Researcher: The target is a tail assembly chaperone from Amycolatopsis, or possibly one domain of it.

Target sequence: MTNTYSLDSLKADLDKEFAPLKLEVAGEELVLRNLMRVGEKDREAVLGALKAVEALNIDEENTSPEDISVLARHIETILVIVTANGKGQKLADAVNGDVALSMRIVELWVEATQPGEAENSPA

The starting binder is a 66-residue minibinder: DSSVKALVFIVALLLFLIGVLRQLAIKAKRKGNDDEEEEEIEEIMEKLAEKAEKIEKKYEKAKKEE

Predicted starting complex, target first:
Amino acid sequence: MTNTYSLDSLKADLDKEFAPLKLEVAGEELVLRNLMRVGEKDREAVLGALKAVEALNIDEENTSPEDISVLARHIETILVIVTANGKGQKLADAVNGDVALSMRIVELWVEATQPGEAENSPA
Amino acid sequence: DSSVKALVFIVALLLFLIGVLRQLAIKAKRKGNDDEEEEEIEEIMEKLAEKAEKIEKKYEKAKKEE
């Protein structure tokens, strides 16, 4: 029945078109959703974190190790927001302020969620 | 060396955030009636790209001096 749909089959189709990043954390698979699959409030929260980054006074004259920590916190916030099923805190707890880990996760998330054309990471 | 590593991390983080913004712009464009948000996102992308570019130039200068 090609014209009969279930909500589960529609979700499966969307997972193919708007792929998430699936990440195993402490024996559990967490799903970092494609931005096309998050709701409006979560999207606004992600944009809010990005606006906070833009407001930072970081440039070639004002870079410091503290800037890395601040950027990583905003990245962690974004990752928490996009993690499905309310599991963002489990991801945040596992990352535990590890900047290199946050950076790697967001790199993988961006690559996995690119629509139809992969954007190569700087790595 | 540690200051060069900081520049590399900051540039990498900014590039990843620009990637997130690109995905947000695509989402806003697909809604078709959210042009203000798309413009806001593009402005933020441009400002972050400027920061990253300036820091990359500092990184290249610092790397040559090593």

What is the site like?

Modeller: It is largely helical, with hydrophobic target residues such as Leu47, Leu50, Ile75 and Met103, charged ones such as Arg43 and Glu54, and a loop around Glu60. Two binder helices lie against it. All structures and binding effects here come from computation, not experiment.

Researcher: In the first trial, would the binder changes L15Y and I41D leave binding unaffected?

Modeller: No, predicted binding drops sharply, with no reliable pose. Binder Leu15 has no stable contact, whereas Ile41 rests on target Leu47. Putting a charge against that leucine is the likelier problem, though the changes aren't separated.

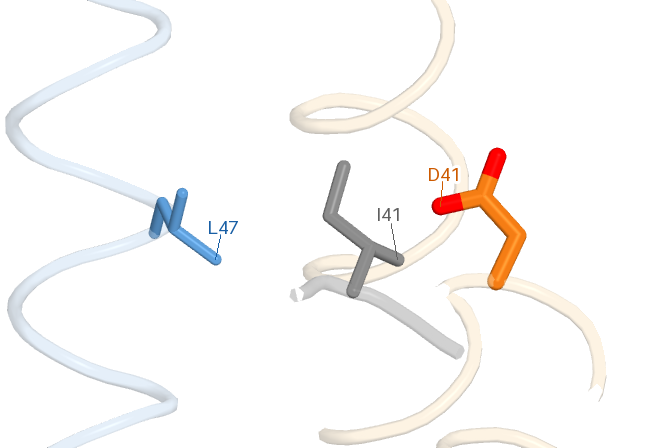
I41D near target Leu47, overlaid on the earlier pose, with the old side chain gray, the new one orange and target residues blue. In every panel, a dashed line is a polar contact in that particular model; the text goes by what most predictions agree on, which may be fewer bonds.

Researcher: Which way do L24E and I26V shift affinity?

Modeller: Steeply downward in the prediction, again without a dependable pose. Binder Leu24 sits among target Leu35, Arg43, Val46 and Leu47, and binder Ile26 touches target Pro115. Despite the nearby arginine, glutamate probably suits that greasy patch poorly.

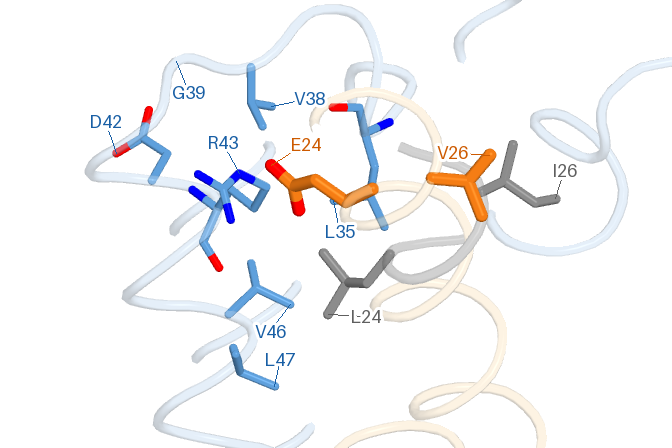
L24E and I26V overlaid on the earlier pose, with target Leu35, Arg43, Val46 and Leu47.

Researcher: Do K27T and K31L give the target a stronger partner?

Modeller: Yes, a much stronger predicted one, which becomes the working design. At binder position 27, threonine gives up lysine's backbone hydrogen bonds and its contact with target Arg43, but stays against target Leu35 and Met36. Binder Lys31 sits near that arginine, whereas Leu31 meets target Met36. Less positive charge and added nonpolar contact plausibly both help.

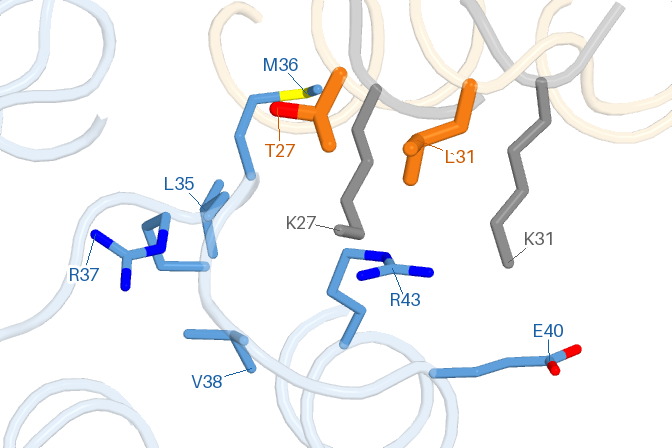
K27T and K31L with target Leu35, Met36 and Arg43.

Researcher: Would binding be indifferent to F16L and I55P?

Modeller: No, modelled binding falls a long way. Binder Phe16 covers target Met103, Val106 and Glu107, and the smaller leucine loses Val106. Binder Ile55 lies along target Asp59, Glu60 and Thr63, while proline only grazes Glu60 and may distort its own helix.

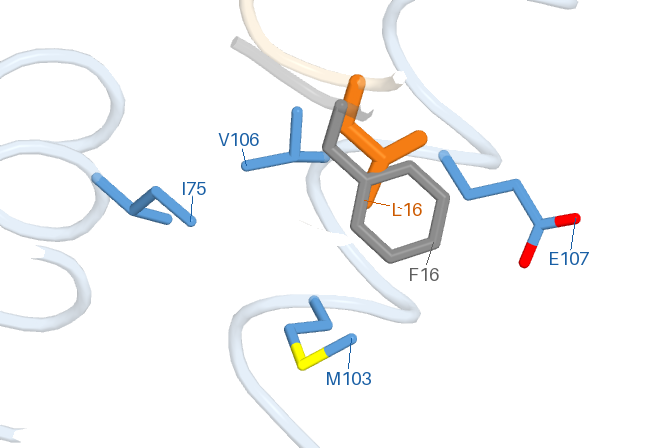
F16L with target Met103, Val106 and Glu107.

Researcher: Predict the direction for L13M and L17V.

Modeller: Downward; affinity likely drops. Binder Met13 keeps leucine's contacts and adds target Ala72 and Ile75. Binder Val17 retains target Leu50 and Val53 but no longer reaches Ile75. Valine is shorter and less comfortable in a helix, so it may be the costlier change.

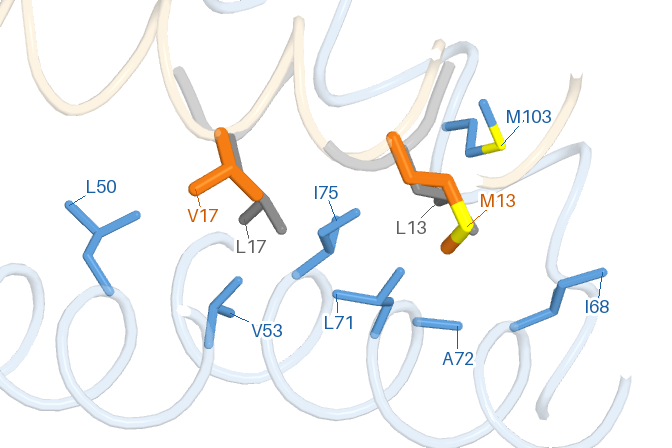
L13M and L17V with target Leu50, Val53, Ala72 and Ile75.

Researcher: Do L31E and K51Q improve on the working design?

Modeller: No, the predicted partner is far weaker. Binder Glu31 trades packing on target Met36 for a salt bridge with target Arg43. Binder Gln51 keeps lysine's hydrogen bond to the backbone of target Ile58, but removes a positive charge beside an acidic stretch. An exposed salt bridge may not repay those losses.

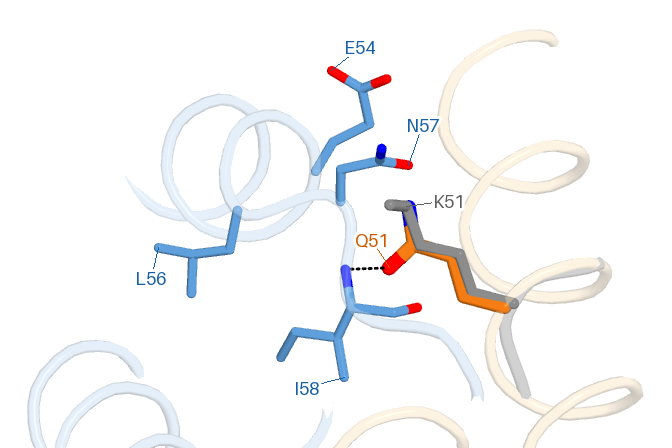
K51Q with target Glu54, Leu56, Asn57 and Ile58.

Researcher: Is binding unaffected by A6L and L21H?

Modeller: No, it is predicted to fall heavily, and no trustworthy pose emerges. Binder Ala6 touches target Pro65, where leucine may be too bulky. Binder Leu21 touches target Leu50, where histidine may be too polar. Either could be responsible.

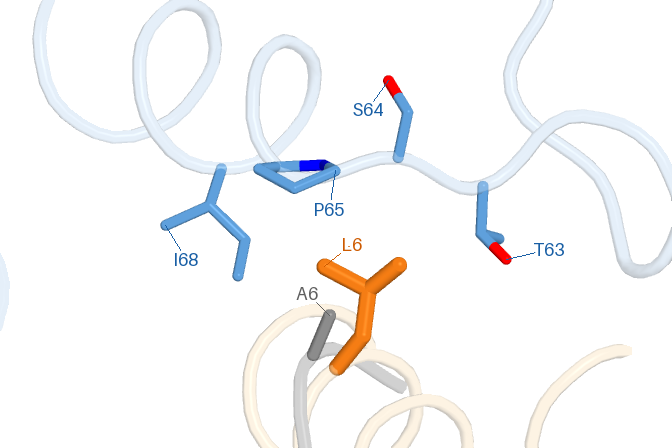
A6L with target Thr63, Ser64, Pro65 and Ile68.

Researcher: Where do L21A and I55F take affinity?

Modeller: Upward, in the prediction, and both join the working design. Binder Ala21 hardly reaches target Leu50, but binder Ile44 now meets it. Binder Phe55 keeps isoleucine's loop contacts and adds target Ile58. Its broad ring may fit the loop better, though neither change is tested alone.

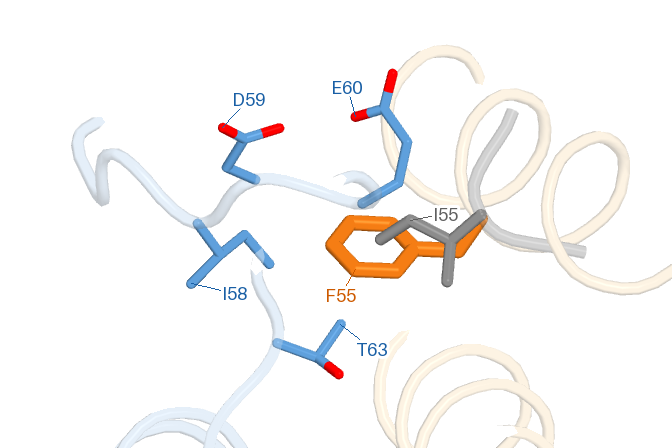
I55F with target Ile58, Asp59, Glu60 and Thr63.

Researcher: Do L14F and K54Y make a stronger partner?

Modeller: No, a weaker one is predicted. Binder position 14 still touches target Leu71, and position 54 still touches target Glu60. The rings find nothing new, while binder Phe55 loses target Asp59 and Glu60. Removing lysine's charge beside a glutamate could also cost something.

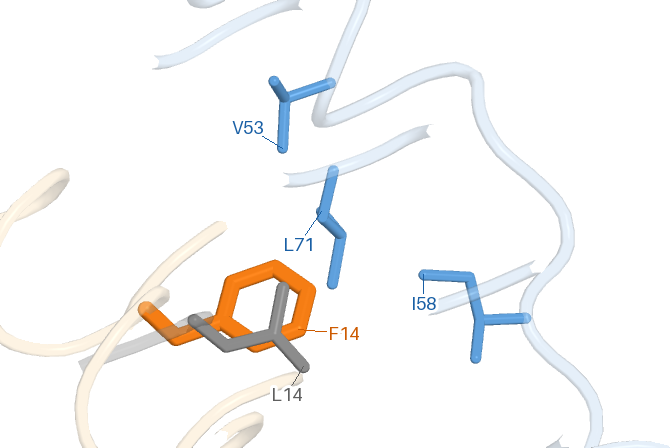
L14F with target Val53, Ile58 and Leu71.

Researcher: Would L13M with L17M leave binding as it is?

Modeller: Yes, predicted binding is essentially unaffected. Binder Met13 matches leucine's contacts, and Met17 adds target His74 and Ile78 for no evident benefit. This strengthens the suspicion about valine in the earlier trial, although the working design has since changed.

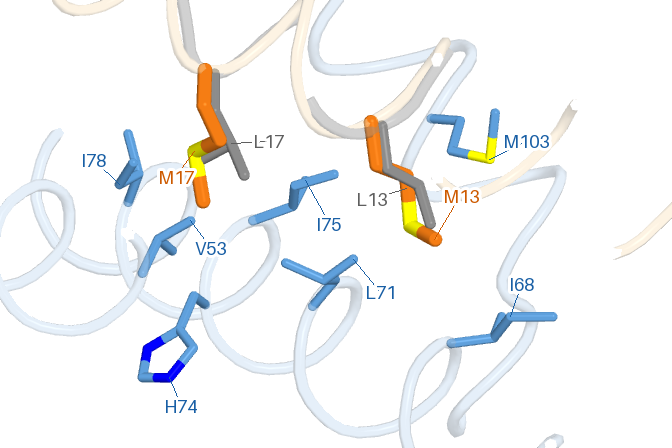
L13M and L17M with target Leu71, His74, Ile75 and Ile78.

Researcher: Which direction for A12I and L24Y?

Modeller: Neither; affinity is likely unchanged. Binder Ile12 settles against target Met103, which alanine only brushes. Binder Tyr24 keeps target Leu35, Arg43 and Leu47 and adds Val46, while binder Leu17 loses target Leu50. The gains and loss may cancel.

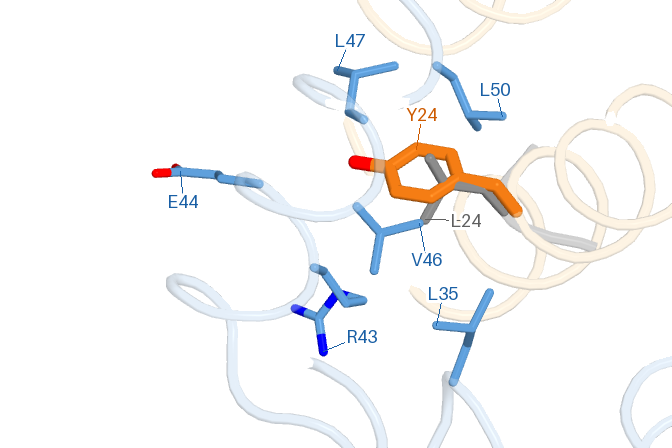
L24Y with target Leu35, Arg43, Val46 and Leu47.

Researcher: Does L24Y with K58S give a stronger partner?

Modeller: No, an equivalent one in the model. Tyrosine makes the same contacts as before. Binder Ser58 gives up lysine's salt bridge with target Glu61 and hydrogen-bonds to the backbone of target Glu60, so that bridge seems dispensable.

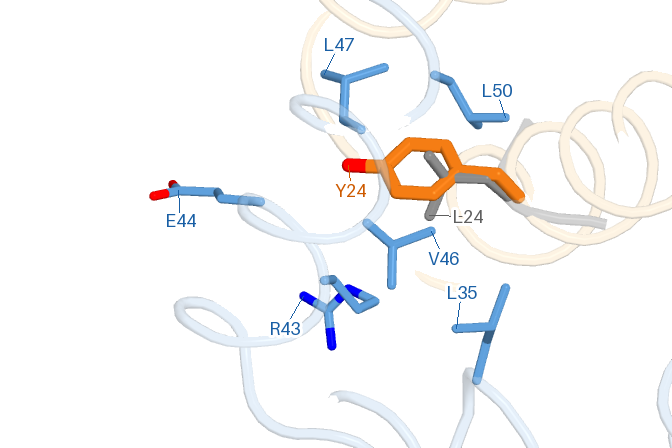
L24Y, from the variant with K58S, with target Leu35, Arg43, Val46 and Leu47.

Researcher: Is it true that F9S and L17E leave binding unaffected?

Modeller: Yes, essentially, as predicted. Binder Ser9 keeps target Ile68 but loses Val99 and Met103. Binder Glu17 keeps target Val53 and Ile75 but loses Leu50. The contacts don't explain why a charge is tolerated here, though glutamate, unlike valine, is long enough to reach Ile75.

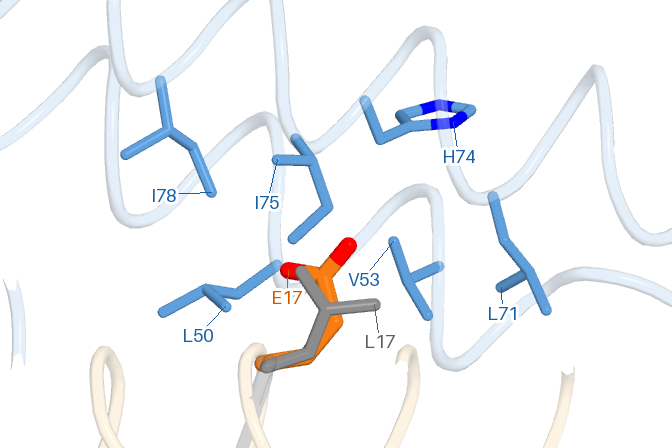
L17E with target Leu50, Val53 and Ile75.

Researcher: How do F9I and I44W shift affinity?

Modeller: Downward, by prediction. Binder Ile9 retains only target Ile68. Binder Trp44 keeps target Leu50 and Lys51 and adds a hydrogen bond to the Leu50 backbone, but nearby binder Leu48 loses target Val53. The bulky ring may disturb its neighbours' fit.

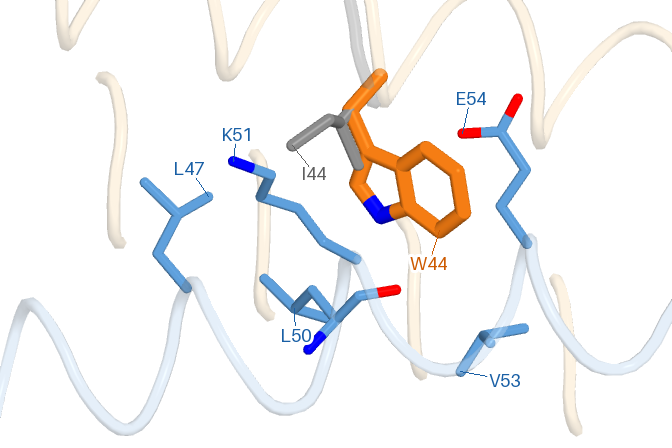
I44W with target Leu47, Leu50, Lys51, Val53 and Glu54.

Researcher: Does F9I with G19A give a stronger partner?

Modeller: Yes, a stronger predicted one, and both enter the working design. Binder Ile9 again gives up target Val99 and Met103. Binder Ala19 sits against target Val110, which glycine scarcely touches, and alanine also favors a helix. That makes G19A the plausible source of the gain, and I44W of the previous loss, without proving either.

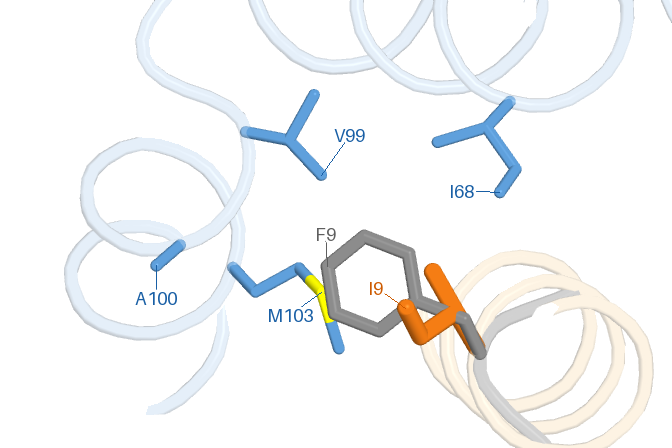
F9I with target Ile68, Val99 and Met103.

Researcher: Would L15E and E37A leave binding unaffected?

Modeller: Yes, modelled binding stays about level, so neither is kept. Neither binder position holds a lasting target contact before or after. Tolerance at position 15 also points toward I41D as the trouble in the first trial.

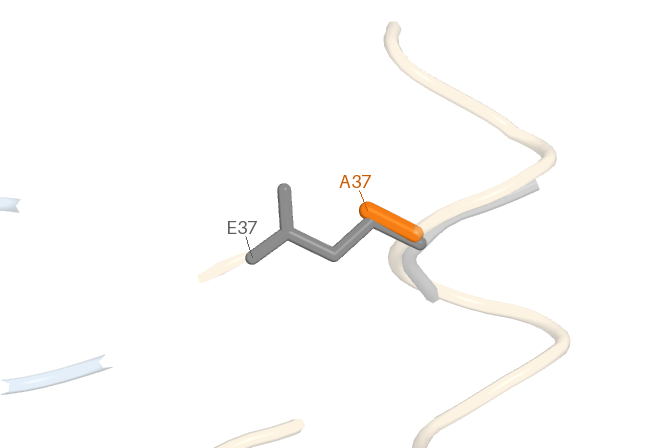
E37A, with no target residue close enough to be drawn.

Researcher: Which design is best overall?

Modeller: The one carrying F9I, G19A, L21A, K27T, K31L and I55F. It has a confidently modelled interface and is predicted to bind far better than the start.

Final sequence: DSSVKALVIIVALLLFLIAVARQLAITAKRLGNDDEEEEEIEEIMEKLAEKAEKFEKKYEKAKKEE

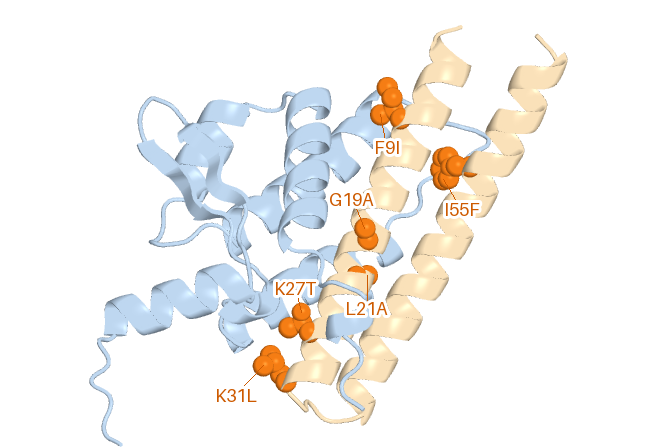
The whole final complex, target pale blue and binder pale orange, with side chains that differ from the start as orange spheres.

Researcher: What does this target want from a binder?

Modeller: The predictions favor a mostly hydrophobic face, though paired changes make individual preferences inferences. On the binder's first helix, they favor leucine or methionine at 13 and a similarly long side chain at 17, both toward target Ile75. Phenylalanine suits 16, over target Val106, and alanine suits 19, against target Val110. Position 24 takes leucine or tyrosine, while uncharged Thr27 and Leu31 suit the region around target Met36 and Arg43.

On the binder's second helix, they favor isoleucine at 41 and 44, against target Leu47 and Leu50, lysines at 51 and 54 near the target's acidic stretch, and phenylalanine at 55 on its loop. Binder positions 9, 15, 37 and 58 appear forgiving.

They disfavor acidic residues at binder positions 24, 31 and 41, proline at 55, valine at 17, histidine at 21, and extra bulk at 6, 14 and 44. An added contact or salt bridge does not by itself mean better predicted binding.